Target, the copper resistance protein NlpE from Bizionia arctica: MLIGILFISCDKNDDEPSDCGCNSETNYTITETDSLIGKIYYRSQNSTYNNLYSIIYKEVQYSNSSTFMIVCNEDFLNNEFEDIKNSGESVEVKFSGDLKSICEKPNGPADISYYRIILTSIERL

Starting design, a 65-residue minibinder: NEAERVSAALRTLRSVARAAKREGVPMDEIKRIHEAGRAAILKIGPDFDAFILDREFEDILEDVQ

Co-folded model of the target and the binder:
């Protein structure tokens, strides 16, 4: 029934929070006042989340543990990071945003914490 | 199992690369060590997040100021 497909009410509320991902409940908030410094990269290959920007933050320098945040709202970057997409290098950023649970954790080192992030501020340093 | 083998290979790669850096091994040889270890890890676990391996390797190469 074509009309029944148009009446799929569950689909009309796709903005309802889910258990994980960019539309899910925020687990942690990094406020703009408490902005952190991390490195932004473009994931171009050999990963579960290819073709997305990501920020890596290390609280303890040279530790194996890191917080790895895959950006949800890439339009927020306003094309200021196209150069690192092509070069594969990173730049330091001061950032804030809302961290969400990741739906499918990449098969990575056990000491990496993966999240999605909706950025609320970002400044290239 | 696969997870344990990957973890062991990762620990070995991290240890060898850090020791080589400490001992002043030429950068080109440290890169070859990383590429060999990376390939070995991916042979054990093809779905392993190689992006993370490469970012961790960059940390090993980072100069200490």
């Amino acid at each position: 029934m074509l009309i029944g497909i148009l009446f799929i009410s569950c689909d009309k509320n796709d903005d309802e929070p889910s258990d994980c991902g960019c539309n899910s409940e925020t687990n942690y908030t990094i406020t703009e006042t408490d902005s952190l410094i991390g490195k932004i990269y473009y994931r171009s290959q050999n990963s579960t989340y290819n073709n997305l920007y990501s920020i890596i933050y290390k609280e303890v320098q040279y530790s194996n543990s890191s917080t790895f945040m895959i950006v949800c709202n890439e339009d927020f970057l306003n094309n200021e990071f196209e150069d690192i997409k092509n070069s594969g290098e990173s730049v330091e950023v001061k950032f804030s945003g809302d961290l969400k649970s990741i739906c499918e954790k990449p098969n990575g080192p056990a000491d990496i914490s993966y999240y999605r992030i909706i950025l609320t501020s970002i400044e290239r340093l | 199992n696969e997870a344990e083998r990957v973890s062991a290979a990762l620990r070995t790669l991290r240890s060898v690369a850090r020791a080589a850096k400490r001992e002043g091994v030429p950068m080109d040889e440290i890169k070859r060590i990383h590429e060999a270890g990376r390939a070995a890890i991916l042979k054990i676990g093809p779905d392993f997040d190689a992006f993370i391996l490469d970012r961790e390797f960059e940390d090993i190469l980072e100069d200490v100021q």

The target site combined strands and loops. The strands presented Tyr41, Ile56, Phe68, Ile112 and Tyr114, with positive charges at Lys39 and Arg43. One loop carried Lys58, Tyr62, Ser63 and Asn64, and another ran from Pro106 to Asp111. The binder met this surface with helix 1, helix 3 and the loop leading into helix 3.

All structures and binding outcomes here were predicted by computer, and none was measured. Each mutant was made from the best design so far, called the parent, and compared with it.

## Mutant 1: D28E

Asp28, on binder helix 2, had no stable contact with the target. Lengthened to glutamate, it gave what was expected to be a much stronger binder, and this became the parent.

Glu28 made no stable contact either, but the binder shifted. Its Ala3 gained packing and a backbone hydrogen bond with target Ala110, and its Val6 met target Pro109, while some other contacts disappeared. The contacts did not explain how so remote an edit caused this.

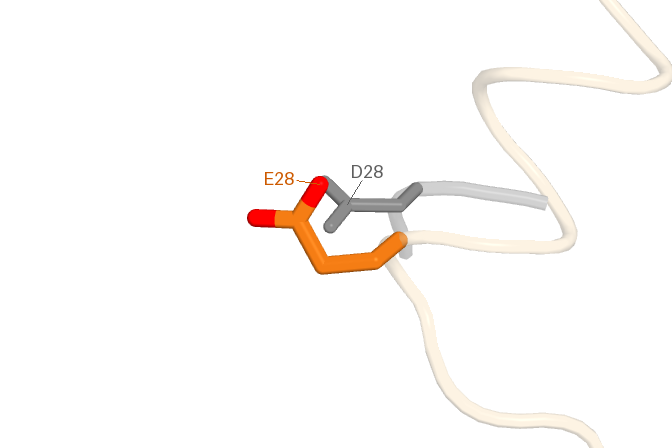
D28E, with the old binder laid onto the new pose, the old side chain gray and the new orange; target residues, elsewhere blue, were too distant to draw. Here and below, any dashes link polar atoms that lie close in one sampled model; some don't hold up in repeat predictions, and the text doesn't count them.

## Mutant 2: R14Q

Arg14 on binder helix 1 packed against target Tyr62 and hydrogen-bonded to Asn64 and the backbone of Tyr62 and Ser63, despite the like charge of nearby Lys58. The glutamine mutant was expected to be a far weaker binder. It could not be placed reliably on the target, perhaps because glutamine lacked the reach and multiple donors needed to hold this loop.

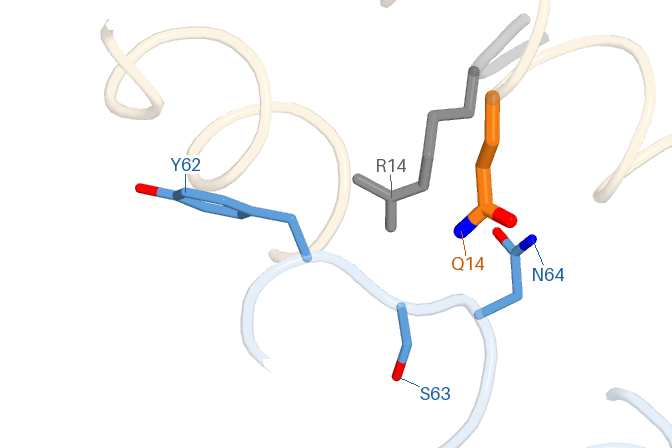
R14Q laid onto the parent's pose, beside target Tyr62, Ser63 and Asn64.

## Mutant 3: F48Y

Phe48, in the binder loop before helix 3, rested on target Asn107 and Gly108. With tyrosine there, a weaker binder was expected. Tyr48 touched the same two residues, so the contacts left the cost of the added hydroxyl unexplained.

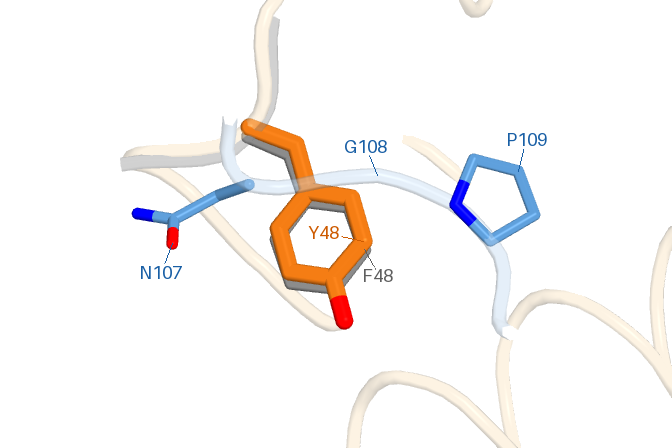
F48Y with target Asn107, Gly108 and Pro109.

## Mutant 4: D59Y/E62A

On binder helix 3, Asp59 formed a salt bridge with target Lys58 and Glu62 formed one with target Lys39; both also touched target Tyr62. The double mutant was expected to be a weaker binder. Tyr59 only lay against Lys58, and Ala62 had no lasting contact. Removing two acids opposite two lysines was a plausible cause, though this mutant alone could not separate the edits.

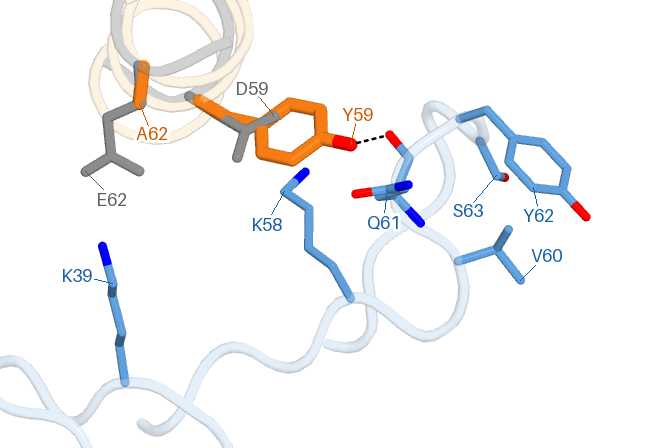
D59Y/E62A near target Lys39, Lys58 and Tyr62.

## Mutant 5: I52Y/D59S

Ile52 on binder helix 3 sat among target Phe68, Pro106 and Tyr114, while binder Asp59 paired with target Lys58. Replacing both was expected to make a weaker binder. Tyr52 kept those neighbours and added a hydrogen bond to target Arg43, but Ser59 hardly reached Lys58. Either the bulkier ring or the missing acid could have been responsible.

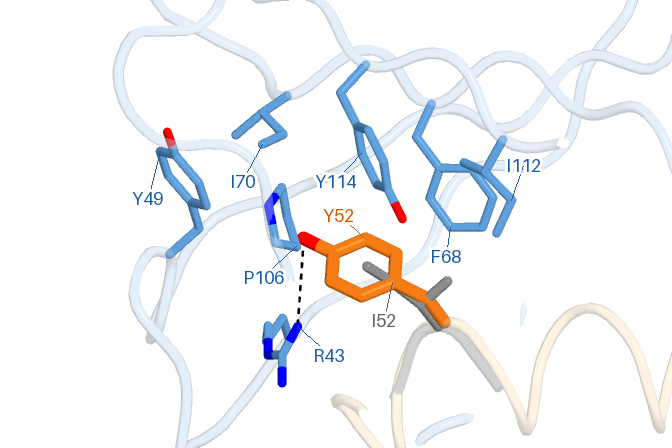
I52Y among target Arg43, Phe68, Pro106 and Tyr114.

## Mutant 6: E56P

Glu56, within binder helix 3, had a salt bridge to target Lys58, a hydrogen bond to Ser66 and contact with Ile112. Here the expectation was a much weaker binder, and no dependable pose emerged. Proline lacks both the charge and the backbone NH that a helix needs, so it may have distorted helix 3 as well as removing contacts.

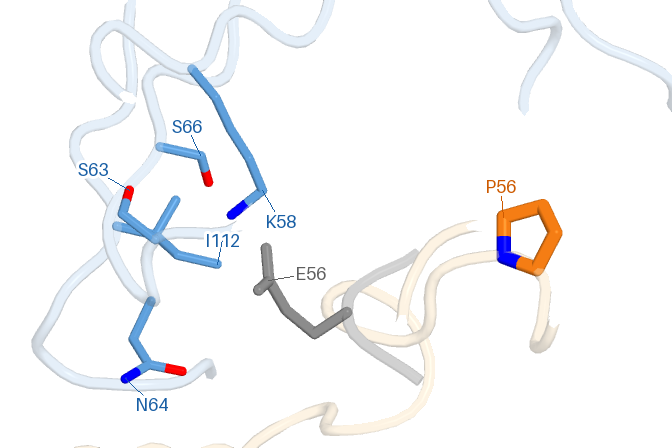
E56P laid onto the parent's pose, near target Lys58, Ser66 and Ile112.

## Mutant 7: D59Y

Binder Asp59, which touched target Lys58 and Tyr62, was now changed alone. This mutant was expected to be a weaker binder. Tyr59 met Lys58 without a salt bridge, and binder Arg14 lost its bond to the target's Ser63 backbone. Tyrosine was thus unfavourable even without E62A, possibly because it also disturbed the neighbouring loop contacts.

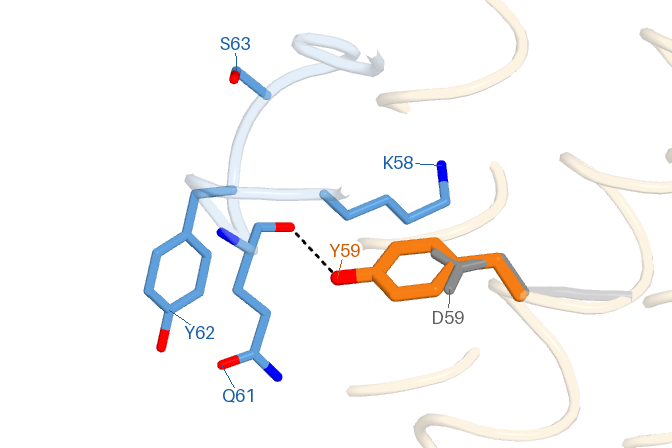
D59Y beside target Lys58, Tyr62 and Ser63.

## Mutant 8: E62Q

Binder Glu62 paired with target Lys39 and leaned on target Tyr62. Swapping its acid for an amide left expected binding about the same. Gln62 hydrogen-bonded to Lys39, which suggested that a neutral polar partner was enough here.

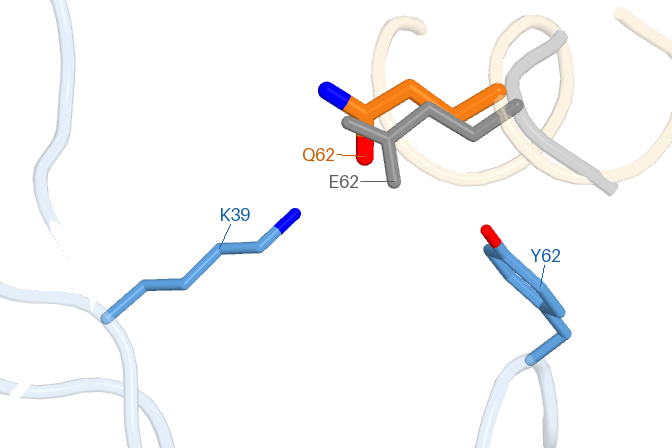
E62Q with target Lys39 and Tyr62.

## Mutant 9: D59W

Tryptophan replaced binder Asp59, the charge partner of target Lys58. The result was expected to be a weaker binder. Trp59 spread over target Lys39, Ile56 and Lys58 and hydrogen-bonded to Tyr41, but the salt bridge and several binder contacts with target Tyr62 were gone. The extra packing apparently did not make up for them.

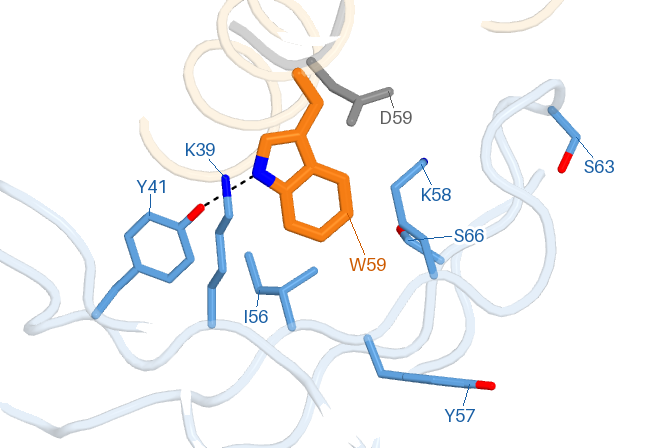
D59W among target Lys39, Tyr41, Ile56 and Lys58.

## Mutant 10: I52T

Binder Ile52 occupied the largely hydrophobic patch of target Phe68, Pro106 and Tyr114. With threonine, the design was expected to be a far weaker binder. Thr52 hydrogen-bonded to Tyr114 and touched target Phe68, Pro109 and Ile112, but left Pro106, and binder Arg14 lost its hold on target Tyr62 and Ser63. A smaller, polar side chain probably seated the binder less well.

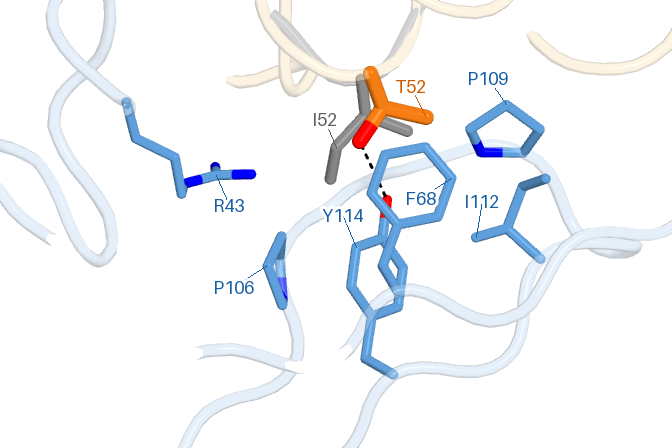
I52T with target Phe68, Pro106, Pro109, Ile112 and Tyr114.

## Mutant 11: D59Q/E62P

These edits replaced binder Asp59 and Glu62, the partners of target Lys58 and Lys39. A much weaker binder was expected. Gln59 still touched Lys58 and Pro62 touched target Tyr62, but both salt bridges vanished. Proline may also have frayed the end of helix 3, although its share could not be isolated.

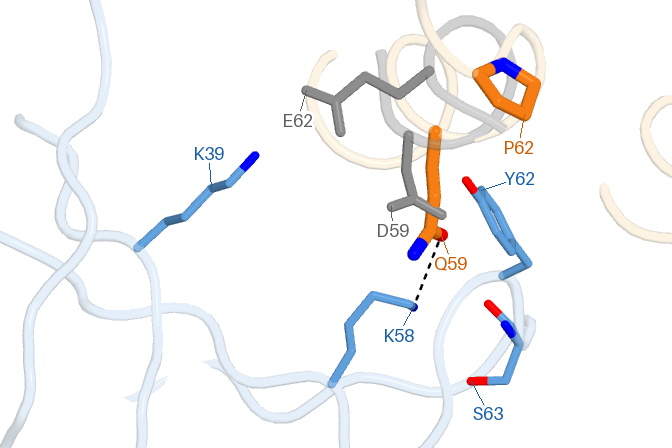
D59Q/E62P near target Lys39, Lys58 and Tyr62.

## Mutant 12: L10K

Leu10 on binder helix 1 lay against target Pro109. The lysine mutant was expected to bind about as well as the parent. Lys10 kept that contact, bonded to the target's Asn64 backbone and formed a salt bridge with Asp111. Binder Arg11 lost its own bridge to Asp111, so one charge pair seemed simply to replace another.

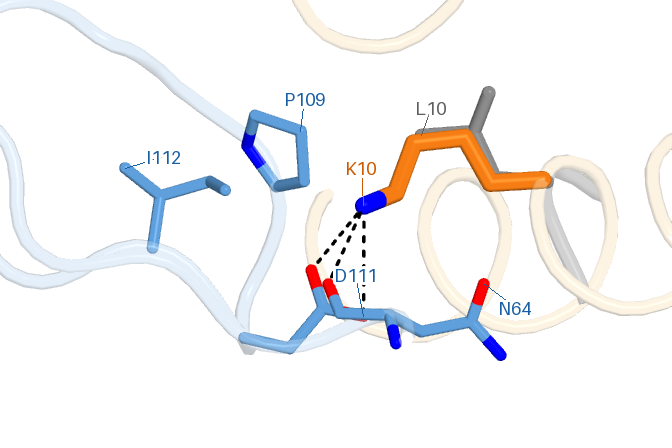
L10K with target Asn64, Pro109 and Asp111.

## Mutant 13: R11I/R14S

On binder helix 1, Arg11 touched target Asn64 and paired with Asp111, while Arg14 held the target loop from Tyr62 to Asn64. Without the two arginines, the mutant was expected to be a far weaker binder. Its position on the target was too uncertain to assign contacts. Given R14Q, losing Arg14 may have been sufficient; the effect of R11I remained unknown.

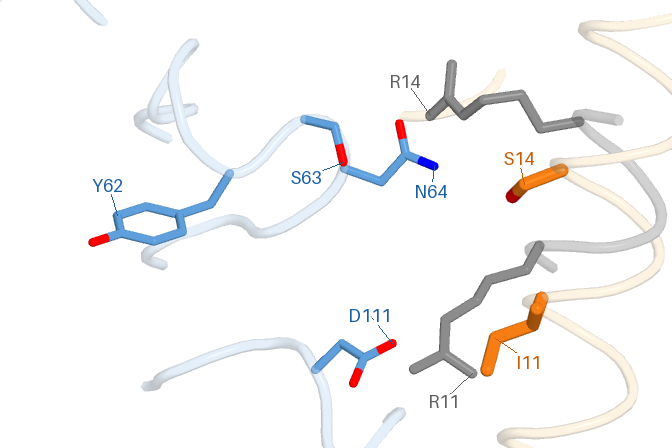
R11I/R14S with target Tyr62, Ser63, Asn64 and Asp111.

## Mutant 14: F48M/D63E

Binder Phe48 lay on target Asn107 and Gly108, and binder Asp63, late in helix 3, touched target Tyr62. This mutant was expected to be a stronger binder, and both edits joined D28E in the parent.

Met48 packed against target Gly108 and Pro109, Glu63 stayed on Tyr62, and binder Glu56 lost its bond to target Ser66. Flexible methionine may have followed the loop better than a rigid ring, but neither edit was tested alone.

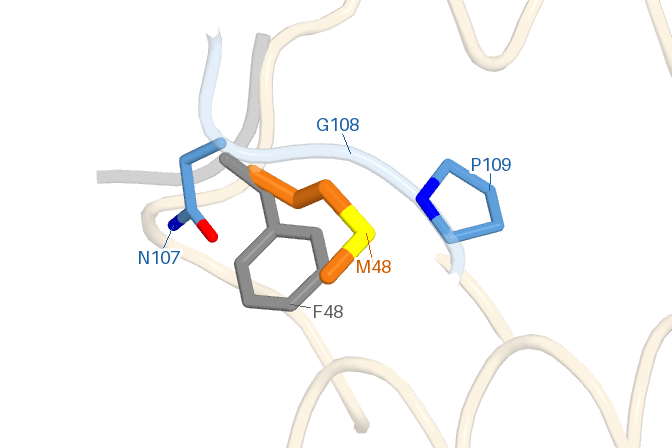
F48M against target Asn107, Gly108 and Pro109.

## Mutant 15: F51D

Phe51 on binder helix 3 covered target Tyr41, Arg43 and Phe68. Aspartate brought essentially no change in expected binding. Asp51 stayed against Arg43 and hydrogen-bonded to target Gln45, Ser47 and the Ser44 backbone. These polar contacts may have offset the loss of both the ring and the bridge from binder Asp59 to target Lys58.

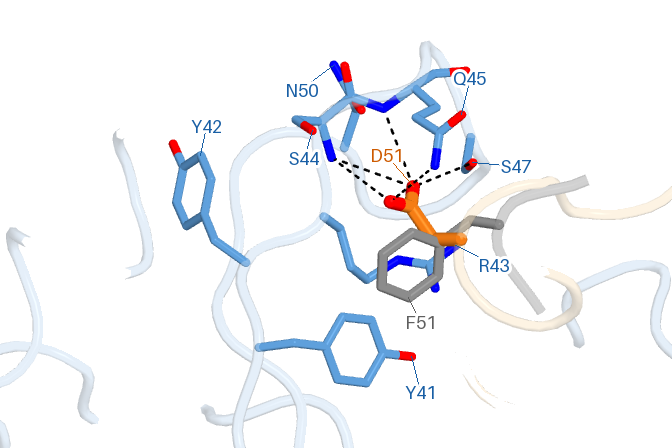
F51D near target Tyr41, Arg43, Ser44, Gln45 and Ser47.

## Mutant 16: I52L/E58F

On binder helix 3, Ile52 contacted target Phe68, Pro106 and Tyr114, whereas Glu58 only grazed target Tyr41. Together the edits were expected to give a weaker binder. Leu52 kept all three partners and added target Ile112, Phe58 found no stable contact, and binder Asp47 lost a backbone hydrogen bond to target Asn107. Leucine's different branching or an exposed phenylalanine might have mattered, but the contacts did not settle it.

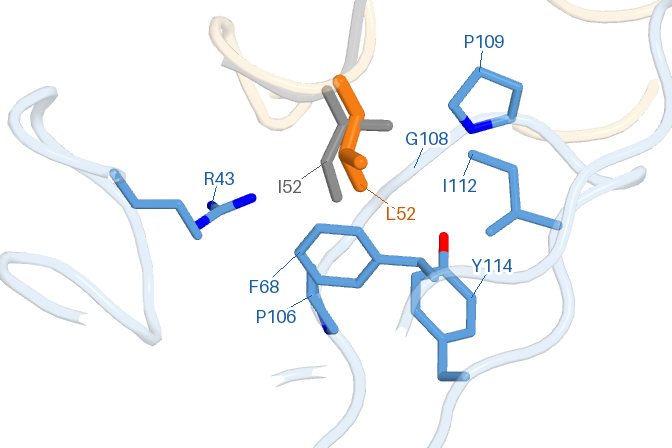
I52L among target Phe68, Pro106, Ile112 and Tyr114.

## Mutant 17: D49H/I52F

Asp49 in the binder loop had a salt bridge to target Arg43 and a backbone hydrogen bond with Asn107; binder Ile52 filled the patch beside target Phe68. The mutant was expected to be a much weaker binder. His49 only brushed the target, while Phe52 extended to target Gly108 and Ile112. Loss of the Asp49 bonds, crowding by the ring, or both could have been the cause.

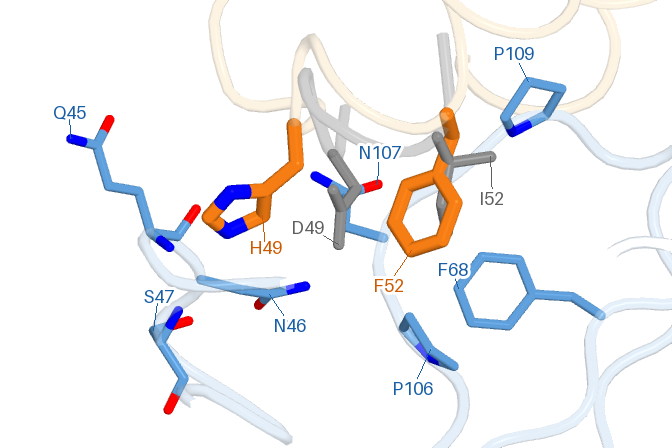
D49H/I52F with target Ser47, Phe68, Pro106 and Asn107.

## Mutant 18: S7H/D59W

Ser7 on binder helix 1 hydrogen-bonded to the target's Ala110 backbone, and binder Asp59 paired with target Lys58. With both enlarged, a far weaker binder was expected. His7 pressed on target Ala110 and Asp111 without that hydrogen bond, and binder Arg11 lost its bridge to Asp111. Trp59 met target Tyr41, Ile56 and Lys58. D59W alone had cost less, so histidine probably added harm, though the parents differed.

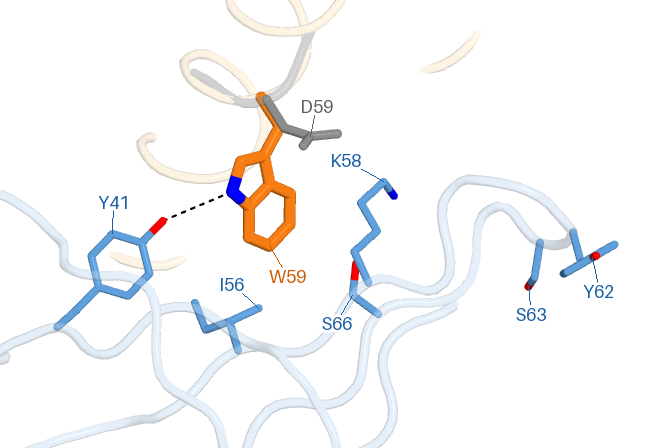
D59W beside target Tyr41, Ile56, Lys58 and Tyr62.

## Mutant 19: V6I

Val6 on binder helix 1 touched target Pro109. The isoleucine mutant was expected to be about as strong a binder as the parent. Ile6 kept the contact while binder Met48 lost its own with Pro109, so the extra carbon may only have redistributed the packing.

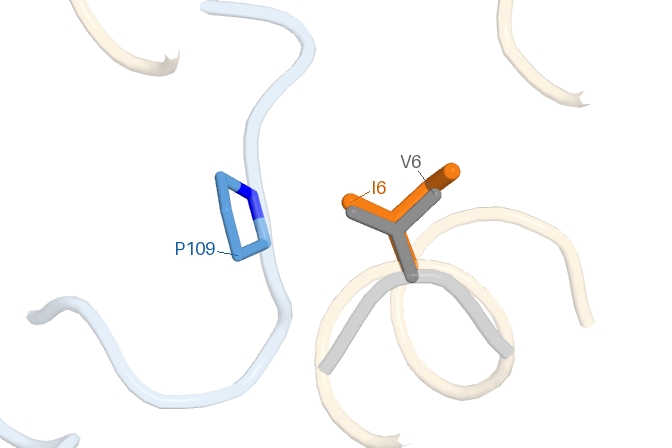
V6I against target Pro109.

## What the predictions favored

The best design was mutant 14, carrying D28E/F48M/D63E: NEAERVSAALRTLRSVARAAKREGVPMEEIKRIHEAGRAAILKIGPDMDAFILDREFEDILEEVQ

It was expected to be a much stronger binder than the start, and its interface was modelled with confidence.

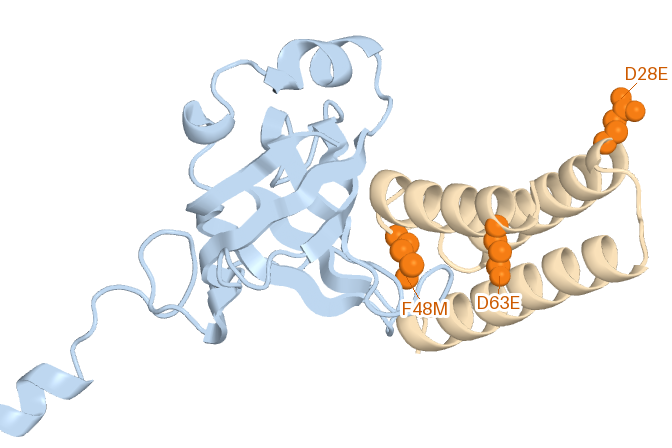
The final complex, with the target pale blue, the binder pale orange and the D28E/F48M/D63E side chains as orange spheres.

The predictions favored a compact hydrophobic centre surrounded by polar contacts. Binder Ile52 suited the patch of target Phe68, Pro106 and Tyr114; every mutant replacing it fared worse, although only threonine was tried alone. Binder position 14 called for arginine's long reach and hydrogen bonds to the target's Tyr62 to Asn64 loop. Acids at binder positions 49, 56 and 59 complemented target Arg43 and Lys58, with the clearest evidence for Asp59.

Around target Pro109 and Ala110, the favored binder offered small Ala3 and Ser7 and nonpolar Val6 and Met48. Met48 was supported only together with Glu63, and the benefit of Glu28 appeared indirect. Binder positions 6, 10, 51 and 62 tolerated substitutes that kept a contact or supplied another.

The changes to avoid in the binder were shortening Arg14, a small polar residue at 52, large aromatics at 59, tyrosine at 48 and proline in helix 3. Added contacts alone did not reliably improve predicted binding.